Client: The target is a bacterial DUF4398 domain-containing protein.

Target sequence: MVKISTLGLLGRGAFLASLLSLAACAQMVTPTPAQVTNNAIAVQEGRAHIFSLSPQVKPAELVPAQRALAAARAADARGDYLYADRQTQLAKLLLDNVQARLDGAPGRAEEQQLKRQIREEQQRVAELQQKVAATRKQLGDTTP

Starting minibinder: SKEFEKKKKEANKESKKLIKKVVEDEKIELSDDQQKFYKKLSDEDYIDSGAIFRLLIEVHKKSKNPKYKKLLEKKIKEMLEIIEEEV

Co-folded model of the target and the binder:
């Protein structure tokens, strides 16, 4: 019995349509930013873990993604869900780049596009860090 | 879809059983935060797939039994597919 193949096919097309319908009906069931953030981080942590089991992936290739995921977890713990989301997206792009390298010739164009996207997301992370620093300064001196 | 929700419930249930078995058999030490989620595994209504998935990964990292590590890896891959479809 082929359960996974059938379920996967239904999930792709219906999933997008279901999200729109559920948004209209699910105003009483709203996932918290913490729940959304935690699941998104867990997906990328799982991907990184699976890559770490592959002999084709060097541990050093995963360090940037692992660093981003650690930062995402720290941000999630302090309730900074926007920063956690950006670090998770950065981790996703870094892991997509690893996959593109493993894909060989078909993946080289995608790898170049992903490298540009990684730089852009790194800039967005840096901008958020600058906003946090400015907000701390605005909240005033911590000096007695 | 009813078929996806049924598959998700079964995968969660199987993952909870495997986590409990491995932790008890290998006496795995969990962090305070992980212990909090581990205690919730006895609640059949607890369906936080992300937390269950994260515990699978942590238990896999700490397991020293090759048979359990292989079972845990299989469940991690299965749960990853489920959580990705939810997003």
């Amino acid at each position: 019995m082929v359960k996974i193949s059938t379920l996967g096919l239904l999930g792709r097309g219906a999933f997008l349509a279901s999200l729109l319908s559920l948004a209209a009906c699910a105003q009483m069931v709203t996932p918290t930013p913490a729940q959304v953030t935690n699941n998104a981080i867990a997906v990328q942590e799982g991907r990184a873990h699976i890559f770490s089991l592959s002999p084709q992936v060097k541990p050093a290739e995963l360090v940037p993604a692992q660093r981003a995921l650690a930062a995402a977890r720290a941000a999630d713990a302090r309730g900074d869900y926007l920063y956690a989301d950006r670090q998770t997206q950065l981790a996703k792009l870094l892991l997509d780049n690893v996959q593109a390298r493993l894909d060989g010739a078909p993946g080289r164009a995608e790898e170049q596009q992903l490298k540009r996207q990684i730089r852009e997301e790194q800039q967005r992370v840096a901008e958020l860090q600058q906003k946090v620093a400015a907000t701390r300064k605005q909240l005033g001196d911590t000096t007695p | 879809s009813k078929e996806f929700e049924k598959k998700k419930k079964e995968a969660n249930k199987e993952s909870k059983k495997l986590i409990k078995k491995v932790v008890e058999d290998e006496k795995i030490e969990l962090s305070d935060d992980q212990q909090k989620f581990y205690k919730k595994l006895s609640d059949e209504d607890y369906i936080d797939s992300g937390a269950i998935f994260r515990l699978l990964i942590e238990v896999h990292k700490k397991s020293k039994n090759p048979k359990y590590k292989k079972l845990l890896e299989k469940k991690i891959k299965e749960m990853l597919e489920i959580i990705e479809e939810e997003v």

Consultant: Every structure and outcome here reflects how a prediction model sees the interface, and none is a laboratory measurement.

Client: The first step is R54Y, in binder helix 3. The arginine forms a salt bridge with target E45 and lies against target R73, despite their like charges.

Consultant: The mutation is computed to be unfavorable. The variant has no reliable placement on the target, so its contacts are unknown, but losing the charge pairing with E45 is a plausible cause.

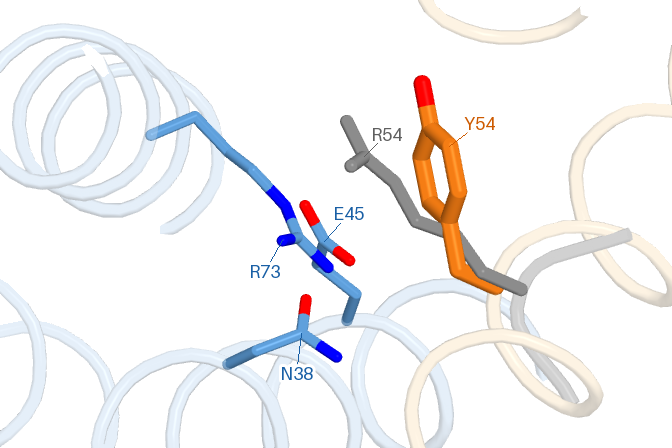
R54Y beside target N38, E45 and R73, with the old side chain gray, the new one orange and target residues blue. Only one of the repeated predictions is pictured each time, with dashes for its possible hydrogen bonds; only those that persist from model to model count as bonds in the text.

Client: What about F4K in helix 1 with V87F at the binder's tail? Neither original residue touches the target consistently.

Consultant: The pair scores level with the parent sequence. F87 reaches target N39 with no evident benefit, while K4 finds no lasting partner. Neutral mutations, like unfavorable ones, are left behind.

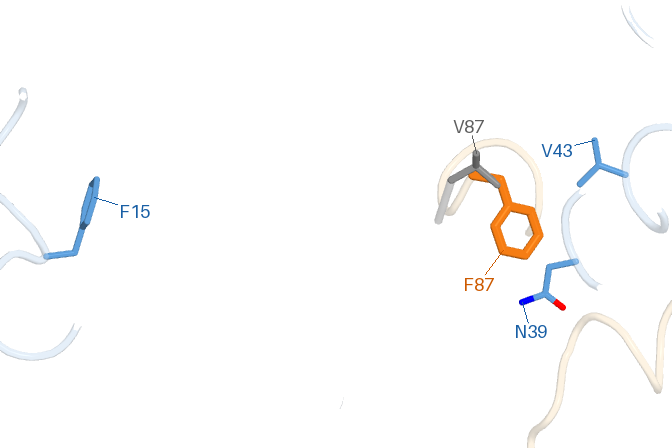
V87F with target F15, N39 and V43.

Client: Binder I57, in helix 3, rests on target G46 and H49. How does I57N fare?

Consultant: It is expected to reduce affinity, and no dependable bound arrangement emerges. Glycine leaves an open patch on the target helix, which a nonpolar isoleucine probably covers better than a polar asparagine.

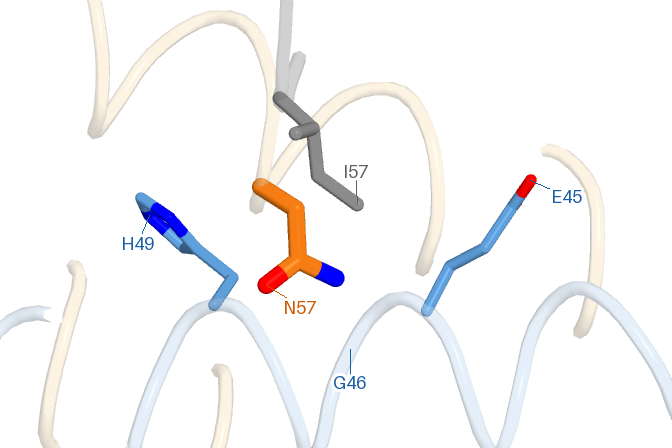
I57N with target E45, G46 and H49.

Client: In helix 4, binder E73 leans against target L53. What does E73Q do?

Consultant: Predicted binding is essentially unchanged. Glutamine keeps the same contact, suggesting that the side chain's shape matters more here than its charge.

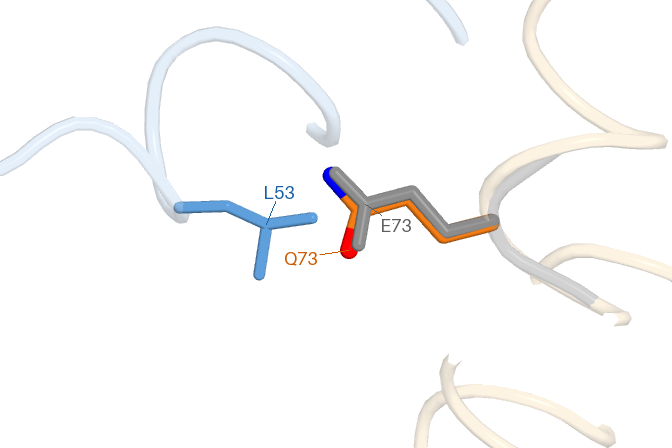
E73Q beside target L53, with the old binder laid onto the new pose.

Client: And H60N? This helix 3 histidine hydrogen-bonds to target H49 and touches target L53.

Consultant: That is computed to be neutral. Asparagine gives up the leucine contact but preserves the hydrogen bond, which may be enough at this position.

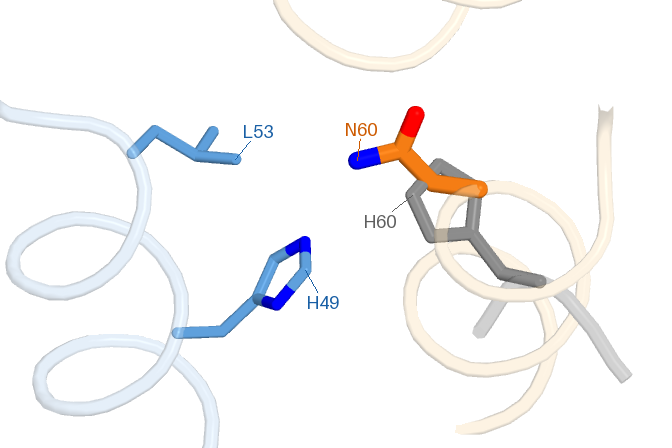
H60N with target H49 and L53.

Client: This step combines R54Q and K61S in helix 3. Binder R54 meets target E45 and R73, while binder K61 lies along target H49.

Consultant: Together they give a predicted loss, with the binder's position left uncertain. Removing the salt bridge or shortening the lysine could each hurt, and this step cannot separate them.

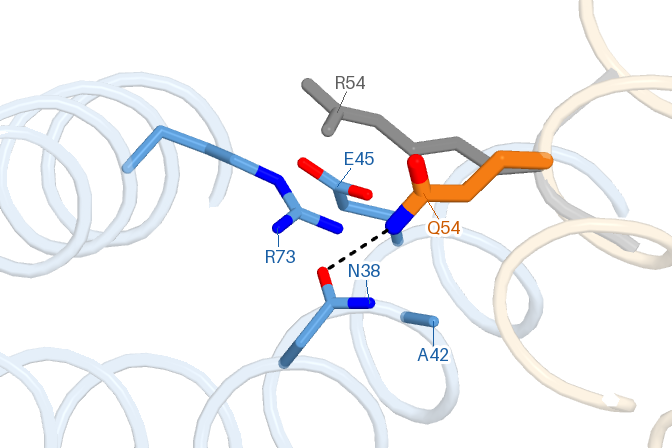
R54Q with target N38, A42, E45 and R73.

Client: What if only the lysine against target H49 changes, through K61H?

Consultant: The variant scores below the parent sequence. Its modelled complex is too uncertain to read contacts from, though a short, rigid ring may be a poor substitute for lysine's flexible reach.

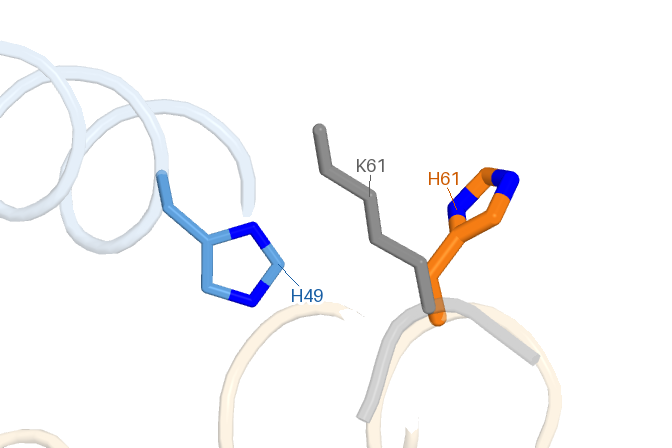
K61H beside target H49.

Client: Back at the binder's tail, where the valine has no consistent partner, what about V87Q?

Consultant: Expected affinity stays about the same. Glutamine only grazes target N39, A40 and V43. As with phenylalanine, the likely explanation is that this position is too peripheral to matter much.

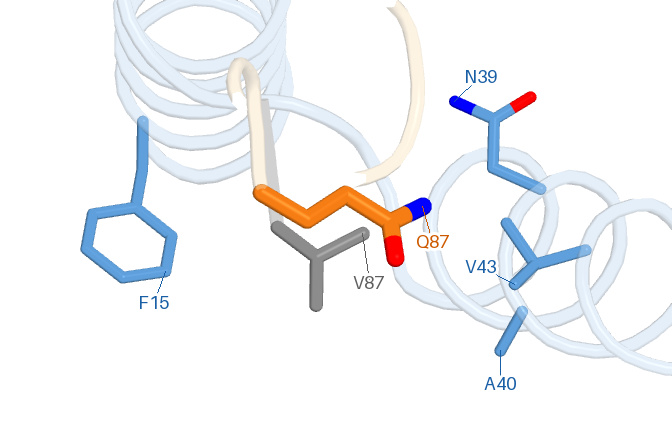
V87Q with target F15, N39, A40 and V43.

Client: Binder A51, in helix 3, just brushes target N38. What happens with A51N?

Consultant: It is predicted to strengthen binding. The new asparagine hydrogen-bonds to target N38, which alanine's methyl group cannot do, and that pairing probably explains the gain. A51N joins the parent sequence.

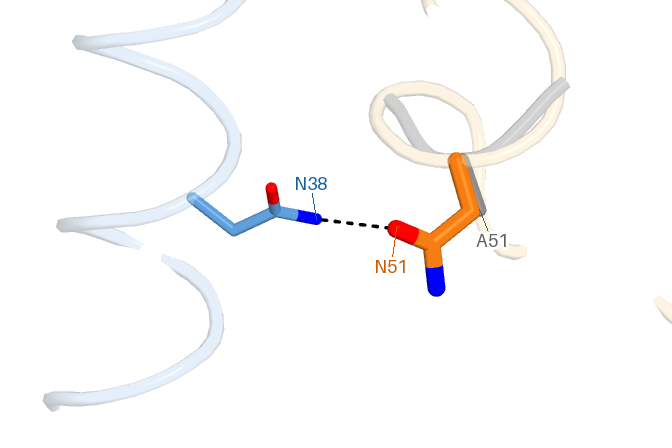
A51N beside target N38.

Client: Next is E84M in helix 4, where the glutamate sits against target V43.

Consultant: This one is computed to be unfavorable. Methionine still sits against V43, so the contacts do not explain the loss. A nonpolar neighbor evidently does not guarantee that a greasier side chain helps.

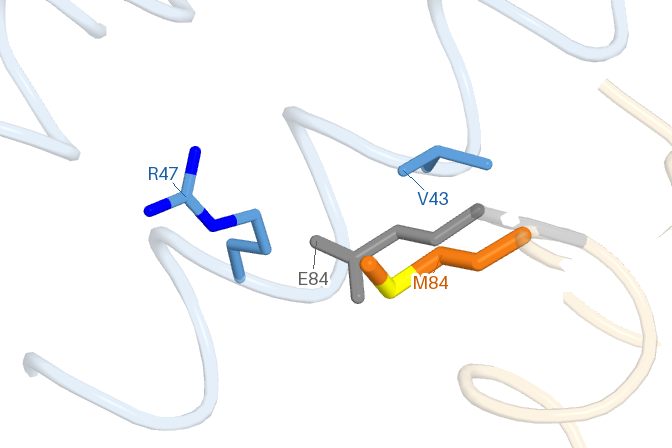
E84M with target V43 and R47.

Client: How about N51D with I57N? In the parent sequence, N51 hydrogen-bonds to target N38 and I57 touches target H49.

Consultant: The predicted loss is large, and the binder has no trustworthy docked position. I57N is unfavorable alone in the earlier parent sequence. Aspartate may add to the damage because its side chain cannot donate a hydrogen bond, but its effect is not isolated.

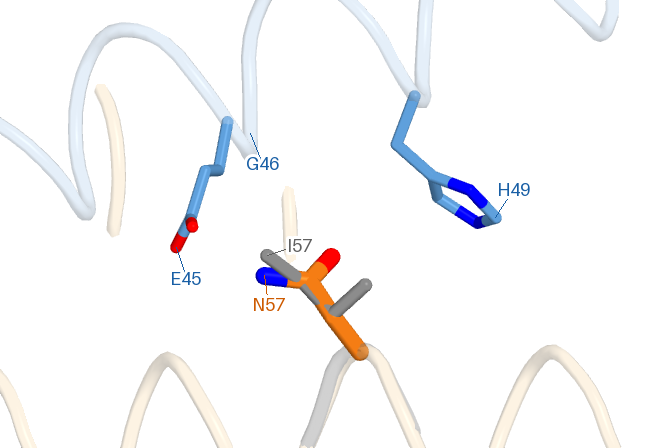
I57N with target E45, G46 and H49, the variant laid onto the earlier design's pose.

Client: With N51 now in the binder, how does K61H fare? The lysine still contacts target H49.

Consultant: It is again predicted to weaken binding. Here the histidine makes no sustained contact with the target, supporting the idea that this position needs lysine's length.

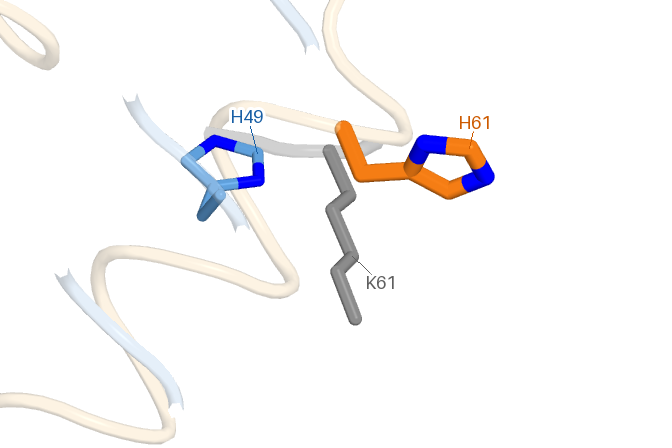
K61H and target H49.

Client: What does E84Q do to the helix 4 glutamate that rests on target V43?

Consultant: It scores about even with the parent sequence. Glutamine holds the V43 contact, so the negative charge appears dispensable.

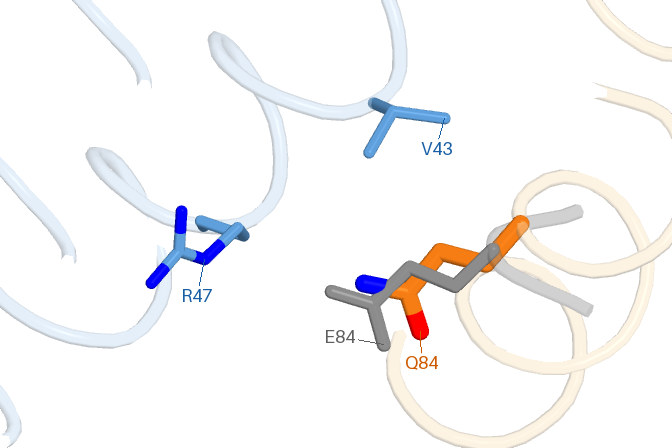
E84Q with target V43 and R47.

Client: And reversing the charge at that same V43 contact, with E84R?

Consultant: There is no appreciable predicted change. Arginine keeps touching V43 but comes near the positive charge of target R47, while binder H60 gains packing against target H49. These effects might offset each other, or the position may simply accept polar residues of any charge.

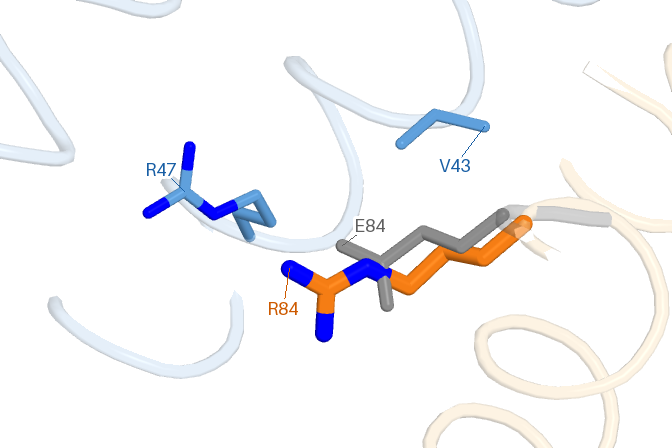
E84R with target V43 and R47.

Client: Binder F53, in helix 3, covers target A42 and G46. What follows from F53L?

Consultant: It is expected to enhance affinity greatly, and it enters the parent sequence. The leucine itself retains only the A42 contact, but binder I57 now meets target E45 and G46, and binder L80 also reaches G46. Binder V87 loses a contact it has with target N39 in the preceding model. The bulky ring probably holds the helices apart, whereas leucine lets its neighbors settle in.

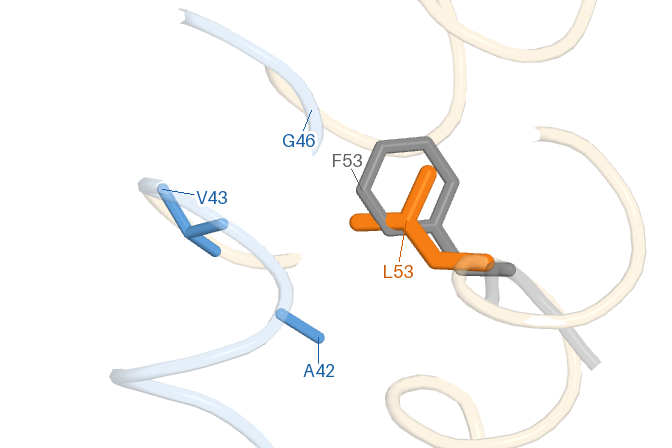
F53L with target A42, V43 and G46.

Client: What about L80I with E84S in helix 4? Binder L80 touches target V43, G46 and R47, and binder E84 touches V43.

Consultant: The pair brings a predicted gain, and both mutations are kept. Isoleucine stays on G46 and R47 but leaves V43, which serine only skims. More compact side chains may let helix 4 sit more comfortably, but the contacts offer no clear explanation, and neither mutation can be credited alone.

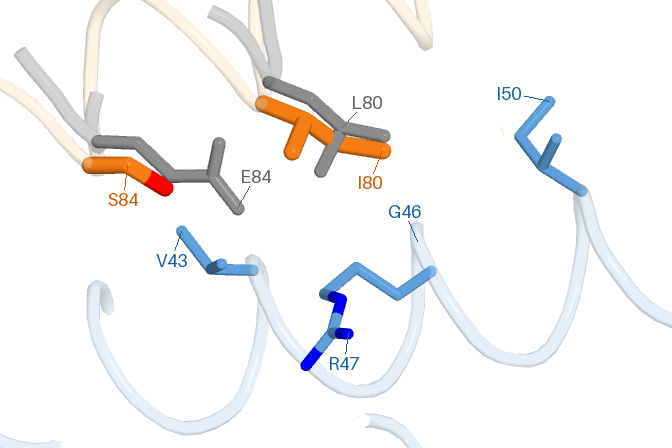
L80I and E84S with target V43, G46, R47 and I50.

Client: Which design comes out best overall?

Consultant: The one carrying A51N, F53L, L80I and E84S. It scores far above the start, and its interface is predicted with confidence.

Its sequence is: SKEFEKKKKEANKESKKLIKKVVEDEKIELSDDQQKFYKKLSDEDYIDSGNILRLLIEVHKKSKNPKYKKLLEKKIKEMIEIISEEV

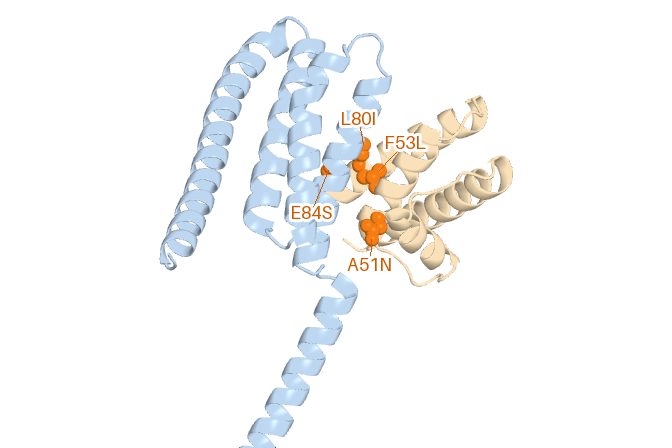
The whole final complex, with the target pale blue, the binder pale orange and side chains that differ from the start as orange spheres.

Client: So what does this target want from a binder?

Consultant: The predictions favor a close nonpolar fit from binder helices 3 and 4, especially around the target's small A42 and G46. Binder position 53 does much better with leucine than phenylalanine, and position 57 prefers isoleucine to asparagine. From helix 4, I80 covers target G46 and R47, I76 and K77 meet target I50, and I83 meets target N39 and V43.

Polar contacts flank that core. Binder N51 hydrogen-bonds to target N38, the backbone of binder G50 to target N39, and binder H60 to target H49, a role asparagine can also fill. The predictions favor keeping the binder's long K61 against target H49 and its R54 against target R73, although the salt bridge to E45 is absent from the final model.

Binder positions 73 and 87 tolerate the mutations tried, and position 84 accepts several polar residues. The choices to avoid, as modelled, are an aromatic ring at binder position 53 or 54, a small polar residue at 57, a shorter side chain at 61 and methionine at 84.